User: How can a nanobody grip a site that mixes acidic and amide side chains with greasy methionines, leucines and a tryptophan? My target is a nuclear transport factor 2 family protein.

Target: MATTEAATAREAITATVQQYIDGASSGDAAKLKDAFHPDAWMFGSVGGQRMDMPITQMIDLVVEQPLGSGGAYEARITSIEQEGDAATVRLEETGAWGSVSFVDFFSLAQIDGSWKIVGKTFVHTGGELPGT

Starting nanobody: QVKLEESGGGLVQAGRSLRLSCAASEHLLNLSKMGWFRQAPGKERESVAVILILAGRTSYADSVKGRFTISRDNAKKTLYLQMNSLKPEDTAVYYCAARRSVRSPSYSWGQGTQVTVSS

The two are predicted to dock like this:
């Protein structure tokens, strides 16, 4: 049985990841900046090509090209592991830019009273970037 | 900051095809938008075809719709323009352009490649 503090942490972690989902879907820079620590990085690949960049660069790309722009973007948290002020989250994304799928692994920390994503790794699991 | 180099231009008879290439100095996935522009003598530079690198949406000038196709090969860091059914009015210097993000909305430009279509 989870403690009340663990349940509250789970809710806060979920809220942080939901800010990512909403911000990525609509291209909302403020939501994305709220979800991520400003020094966070993203590492992963799409179609065999690396996308390894500071989160501020990822935010700029997503604001111009929101994952939800194809009208089919959905995301689902599939696991949360938390110990004290540290956590990891697995997220499944489908329908990015219409048809691309990813799995994301987030590393989170509680910093100054709020949960922030400090790292994102991801893998391309389906669909191809349109127009290739 | 991104360097772009066009190739594939030349003299071609009307009704024939050419394929332009643009080599980029970095991964295309670091760029948000790329495109081809052209400038004929005495005219202003005009957009020909644009592509959003992640979303894949394309836009074409009305004068080239159905004849020109923009595409890219991310592994080769290369943007393409396939130009079919060329007309004398397509004669111009063609420029590759790239824009990194909404924070850097100015295009970086290649040096251009001449396309001349003879009748």
């Amino acid at each position: 049985m989870a403690t009340t503090e663990a349940a509250t942490a789970r809710e806060a972690i979920t809220a942080t990841v939901q800010q990512y989902i909403d911000g990525a879907s609509s291209g909302d820079a403020a939501k994305l900046k709220d979800a991520f620590h400003p020094d966070a990085w993203m590492f992963g690949s799409v179609g065999g090509q690396r996308m390894d960049m500071p989160i501020t660069q990822m935010i700029d790309l997503v604001v111009e090209q929101p994952l939800g722009s194809g009208g089919a973007y959905e995301a689902r948290i599939t696991s949360i592991e938390q110990e004290g002020d540290a956590a990891t989250v697995r997220l499944e994304e489908t329908g990015a830019w219409g048809s691309v799928s990813f799995v994301d692994f987030f590393s989170l920390a509680q910093i100054d009273g709020s949960w922030k994503i400090v790292g994102k790794t991801f893998v391309h699991t389906g669909g191809e970037l349109p127009g290739t | 900051q991104v360097k772009l180099e066009e190739s594939g231009g030349g003299l071609v008879q009307a009704g024939r095809s050419l394929r332009l290439s643009c080599a980029a100095s970095e991964h295309l996935l670091n760029l948000s938008k790329m495109g081809w522009f052209r400038q004929a003598p005495g005219k202003e530079r005009e957009s020909v075809a644009v592509i959003l690198i992640l979303a894949g949406r394309t836009s074409y000038a009305d004068s080239v719709k159905g004849r020109f196709t923009i595409s890219r090969d991310n592994a080769k860091k290369t943007l393409y323009l396939q130009m079919n059914s060329l007309k004398p009015e397509d004669t111009a210097v063609y420029y590759c352009a790239a824009r990194r993000s909404v924070r850097s909305p100015s295009y970086s430009w290649g040096q251009g490649t001449q396309v001349t279509v003879s009748s």

Expert: It must cover nonpolar surface while finding partners for polar groups that lose their water. All structures and binding changes here are computed, with no measurement to confirm them. Numbering is sequential along each chain, and residues are the binder's unless marked as the target's.

User: With I53->P/A55->F, is binding tightened or loosened?

Expert: Greatly loosened, by the look of the prediction. Both original CDR2 residues hydrogen-bond through their backbones to target Q65, and the mutant has no reliable placement. Proline's missing amide hydrogen or phenylalanine's bulk could be responsible.

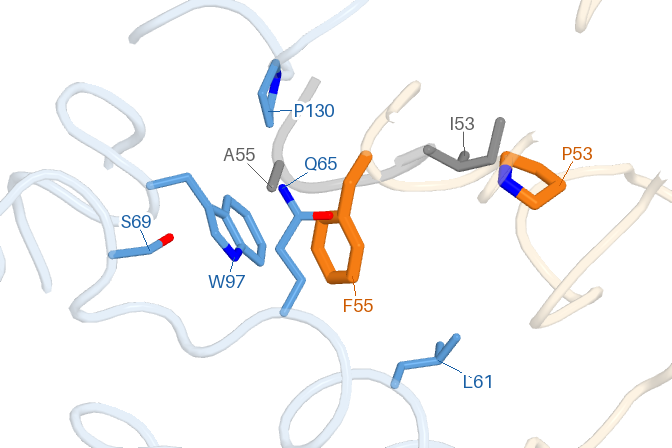
I53->P/A55->F near target Q65 and W97, with old side chains gray, new ones orange and target residues blue. Here and below, any dashes link polar atoms that lie close in one sampled model; the text goes by what most predictions agree on, which may be fewer bonds.

User: Should I expect A55->F/R103->L to boost binding?

Expert: No, expect a steep decline. Leucine cannot keep R103's salt bridge to target D60, and phenylalanine may crowd the backbone bond to target Q65. With no trustworthy complex, the cause stays open.

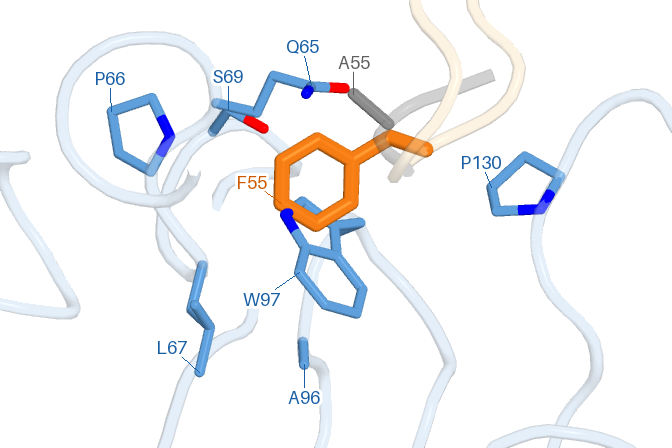
A55->F overlaid on the earlier pose, near target Q65, W97 and P130.

User: Would the S32->A/G56->E mutant bind less well than the running best?

Expert: Yes, far less well in the prediction, with no dependable docking. Alanine lacks the hydroxyl that bonds S32 to target E64, while glutamate adds bulk and charge where G56 grazes target P130 and G131. Either might matter.

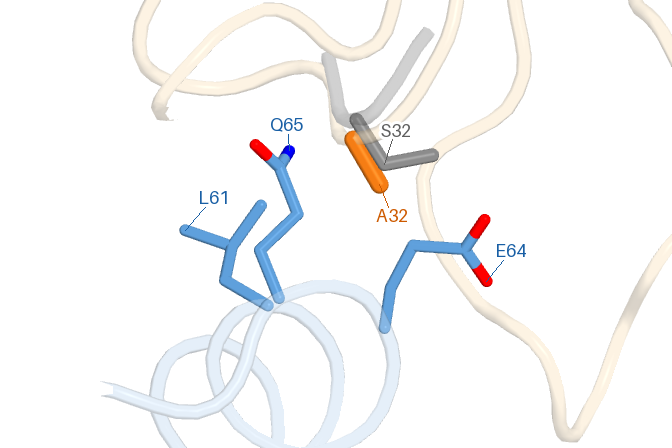
S32->A beside target L61, E64 and Q65.

User: Is N30->Y/R103->S likely to harm binding?

Expert: No, it is predicted to help, and becomes the running best. In CDR1, N30 only brushes target M53 and Q57, whereas Y30 lies against target M51, D52 and M53 and hydrogen-bonds to that aspartate's backbone. In CDR3, S103 trades the salt bridge to target D60 for a hydrogen bond, removing a positive charge near binder K33. Better packing and less repulsion may both contribute.

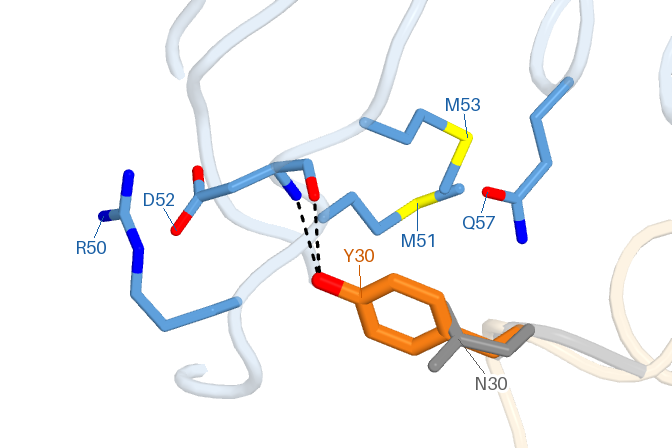
N30->Y beside target M51, D52 and M53.

User: Comment on whether S32->N/L52->W favours or disfavours binding.

Expert: It does neither in the prediction, so the running best stands. N32, like serine, bonds to target E64 and Q65, and also meets target L61. W52 keeps leucine's contact with target Q65 and adds a bond to target E64. The extra contacts bring no evident gain.

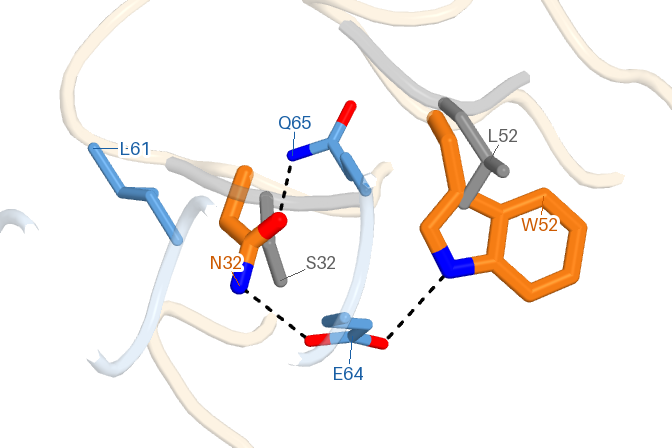
S32->N/L52->W near target L61, E64 and Q65.

User: Would you keep the S32->A/I51->L mutant or drop it?

Expert: Either way; predicted binding hardly shifts, and the running best stays. A32 loses the bond to target E64 but retains its backbone bond to target Q65, while L51 gives up a faint contact with target G131. The hydroxyl seems dispensable, casting suspicion on G56->E in the earlier pair.

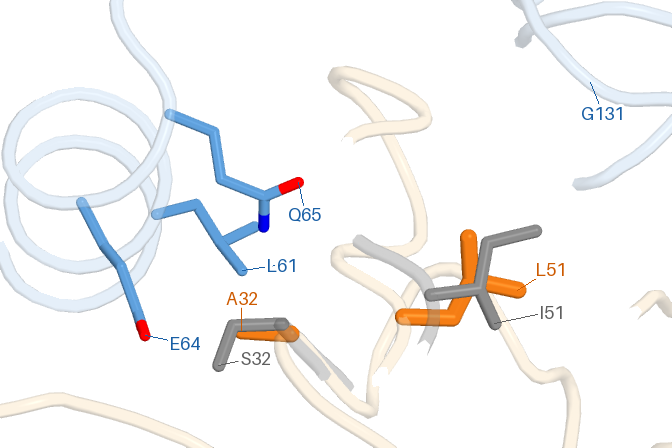
S32->A/I51->L near target E64, Q65 and G131.

User: With L54->E/V102->A, is binding tightened or loosened?

Expert: Sharply loosened, the model suggests, leaving no credible pose. L54 nestles among target M51, L61, Q65, W97 and L129, where burying a charge is probably costly. Trimming V102, which rests on target E64, may add to the loss.

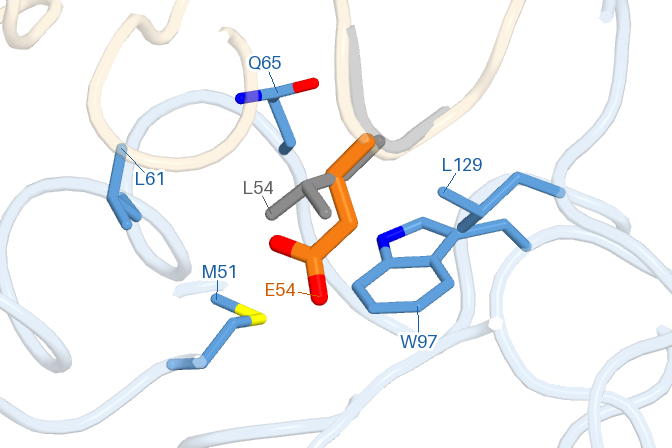
L54->E overlaid on the earlier pose, among target M51, L61, W97 and L129.

User: Should I expect L54->H/S103->R to boost binding?

Expert: No, expect a decline. H54 adds a hydrogen bond to target Q65 but loses leucine's contacts with target M51 and L129. R103 regains the salt bridge to target D60, along with the like-charge neighbour K33. Poorer packing or repulsion could explain it.

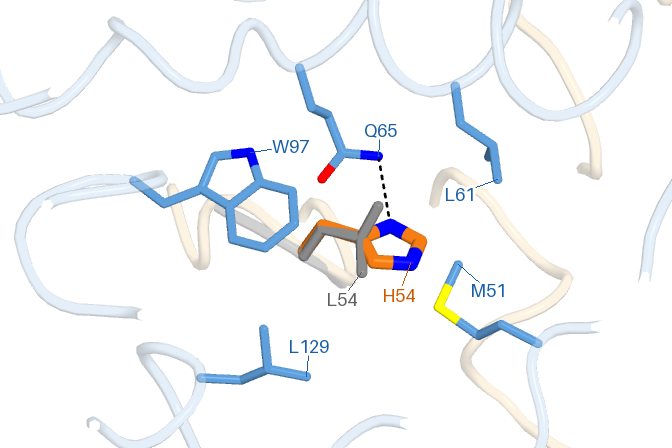
L54->H among target M51, Q65, W97 and L129.

User: Would V102->L/S103->G bind less well than the running best?

Expert: Yes, less well, as modelled. V102's packing against target E64 gives way to a glancing contact with target D60, and glycine loses serine's hydrogen bond to that aspartate. CDR3 seems to lose purchase on the acidic helix.

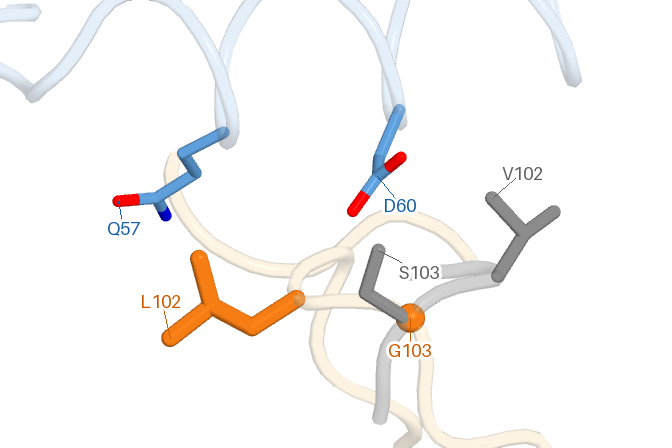
V102->L/S103->G near target Q57 and D60, with the old binder overlaid on the new pose.

User: Is Y30->N/L52->S likely to harm binding?

Expert: Yes, harm is predicted. N30 gives up tyrosine's packing along the target strand and its bond to the backbone of target D52. S52 still touches target Q65, so the lost ring is the likelier cause, though it is not tested alone.

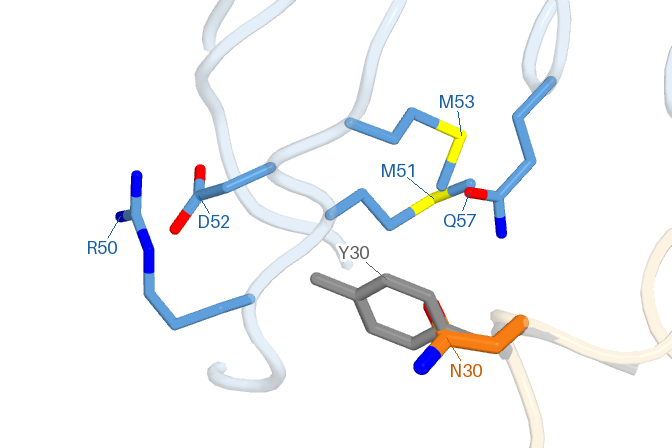
Y30->N beside target M51, D52 and M53.

User: Does L29->R/S32->E favour or disfavour binding?

Expert: It strongly disfavours predicted binding, and no convincing complex emerges. L29 leans on target Q49 and M51, which may suit arginine poorly. Glutamate replaces a hydrogen-bond partner of target E64 and could repel it.

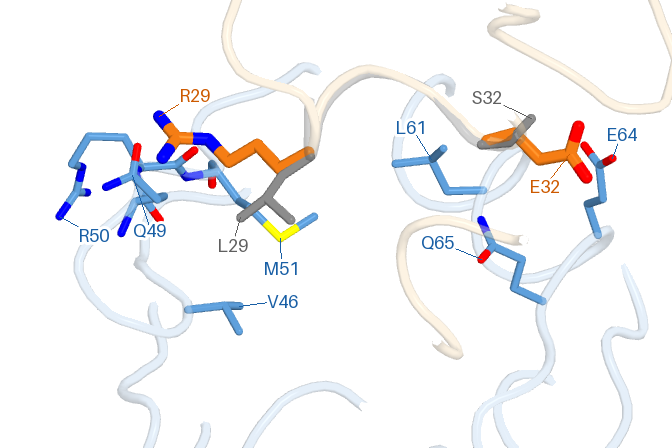
L29->R/S32->E overlaid on the earlier pose, near target Q49, M51 and E64.

User: Would you keep L54->P/S101->A or drop it?

Expert: Drop it; computed binding suffers badly and the pose is uncertain. Proline could disrupt both L54's nonpolar packing and its backbone bond to target Q65. The effect of changing S101, which touches target D60, cannot be separated out.

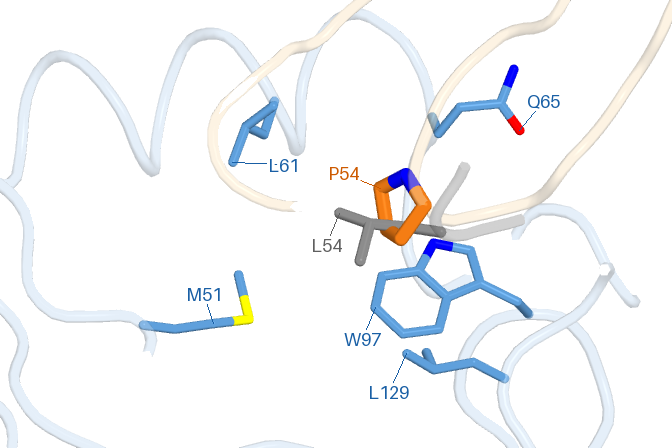
L54->P among target M51, Q65 and W97.

User: With L52->I/S103->Y, is binding tightened or loosened?

Expert: Much loosened, going by the prediction, with no reliable new contacts to inspect. Isoleucine's branching may fit poorly where L52 meets target Q65, or tyrosine may be too bulky and rigid to reproduce serine's bond to target D60.

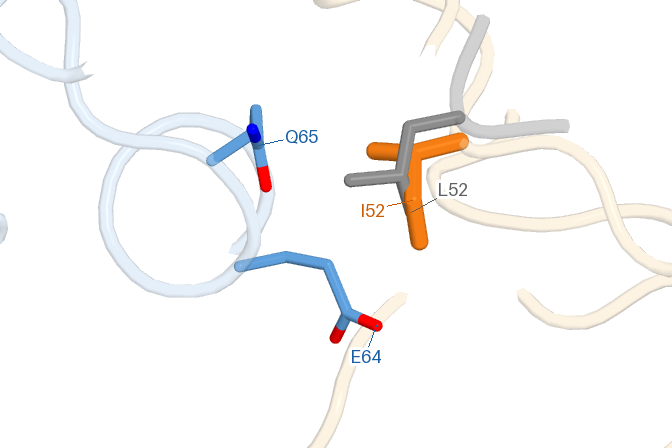
L52->I beside target E64 and Q65.

User: Should I expect G56->N/R99->I to boost binding?

Expert: No, expect a large decline. N56 meets target P130 more fully than glycine does, but I99 loses arginine's salt bridge to target E64, and S32's bond to that glutamate also disappears. Stripping the acid of these partners is the likely cost.

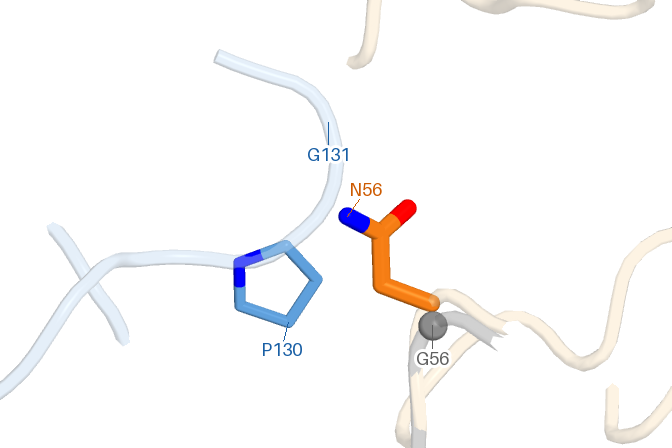
G56->N beside target P130 and G131.

User: Would R100->Y/V102->K bind less well than the running best?

Expert: No, it is predicted to bind better and becomes the running best. K102 keeps valine's packing against target E64 and adds a backbone hydrogen bond to it. Y100, like arginine, only skims target L61. Elsewhere, L29 gains contact with target V46, and A55 with target Q65. Neither replacement can take sole credit.

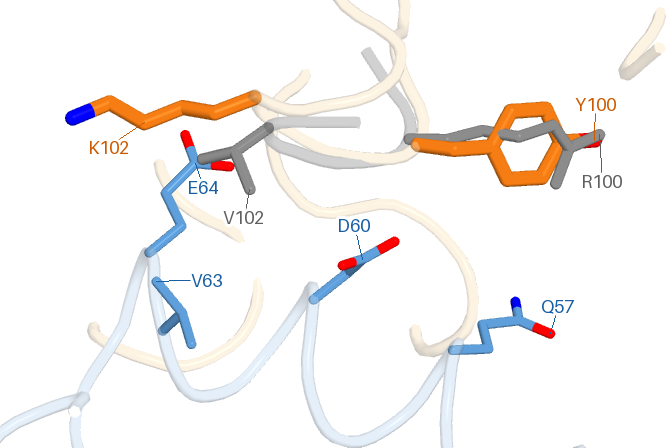
R100->Y/V102->K near target D60, V63 and E64.

User: Is L29->I/S101->G likely to harm binding?

Expert: No, a benefit is predicted, and both replacements carry forward. I29 holds target Q49 and M51 but loses target V46, and G101 touches target D60 less than serine does. These contacts don't explain the gain. Perhaps the loops settle differently: K33 gains a salt bridge to target E64, while K102 stops packing there and bonds through its backbone to target D60.

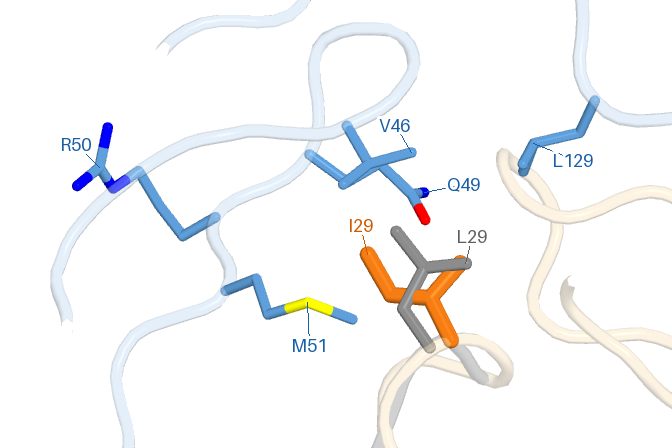
L29->I near target V46, Q49 and M51.

User: Which design comes out best overall?

Expert: The one carrying L29->I/N30->Y/R100->Y/S101->G/V102->K/R103->S, predicted to bind far better than the start.

Final sequence: QVKLEESGGGLVQAGRSLRLSCAASEHLIYLSKMGWFRQAPGKERESVAVILILAGRTSYADSVKGRFTISRDNAKKTLYLQMNSLKPEDTAVYYCAARYGKSSPSYSWGQGTQVTVSS

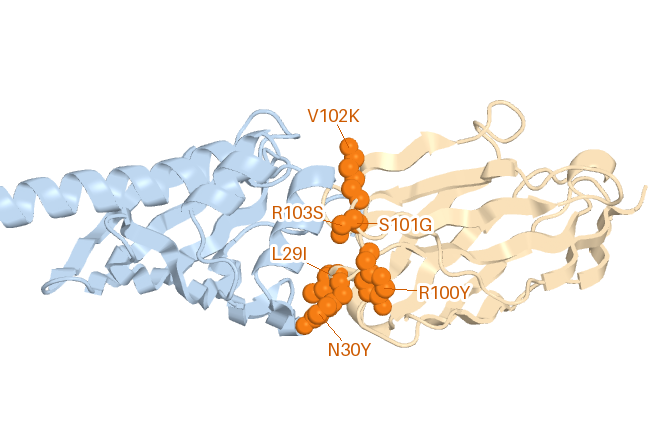
The final complex, target pale blue and binder pale orange, with side chains that differ from the start as orange spheres.

User: What does this target want from a binder?

Expert: The predictions favour an aliphatic residue at 29 and tyrosine at 30 along the strand around target M51, with leucine at 54 against target W97 and L129. The backbones of 32 and 53 through 55 hold target Q65, and framework R72 bonds to the backbone of target P130 and G131. On the acidic helix, they favour K33 and R99 opposite target E64, with serine at 103 and the backbone of 102 bonding to target D60.

They argue against proline at 53 or 54, polar side chains at 54, phenylalanine at 55, glutamate at 32 or 56, and losing R99. Because the replacements come in pairs, each single-position preference remains an inference.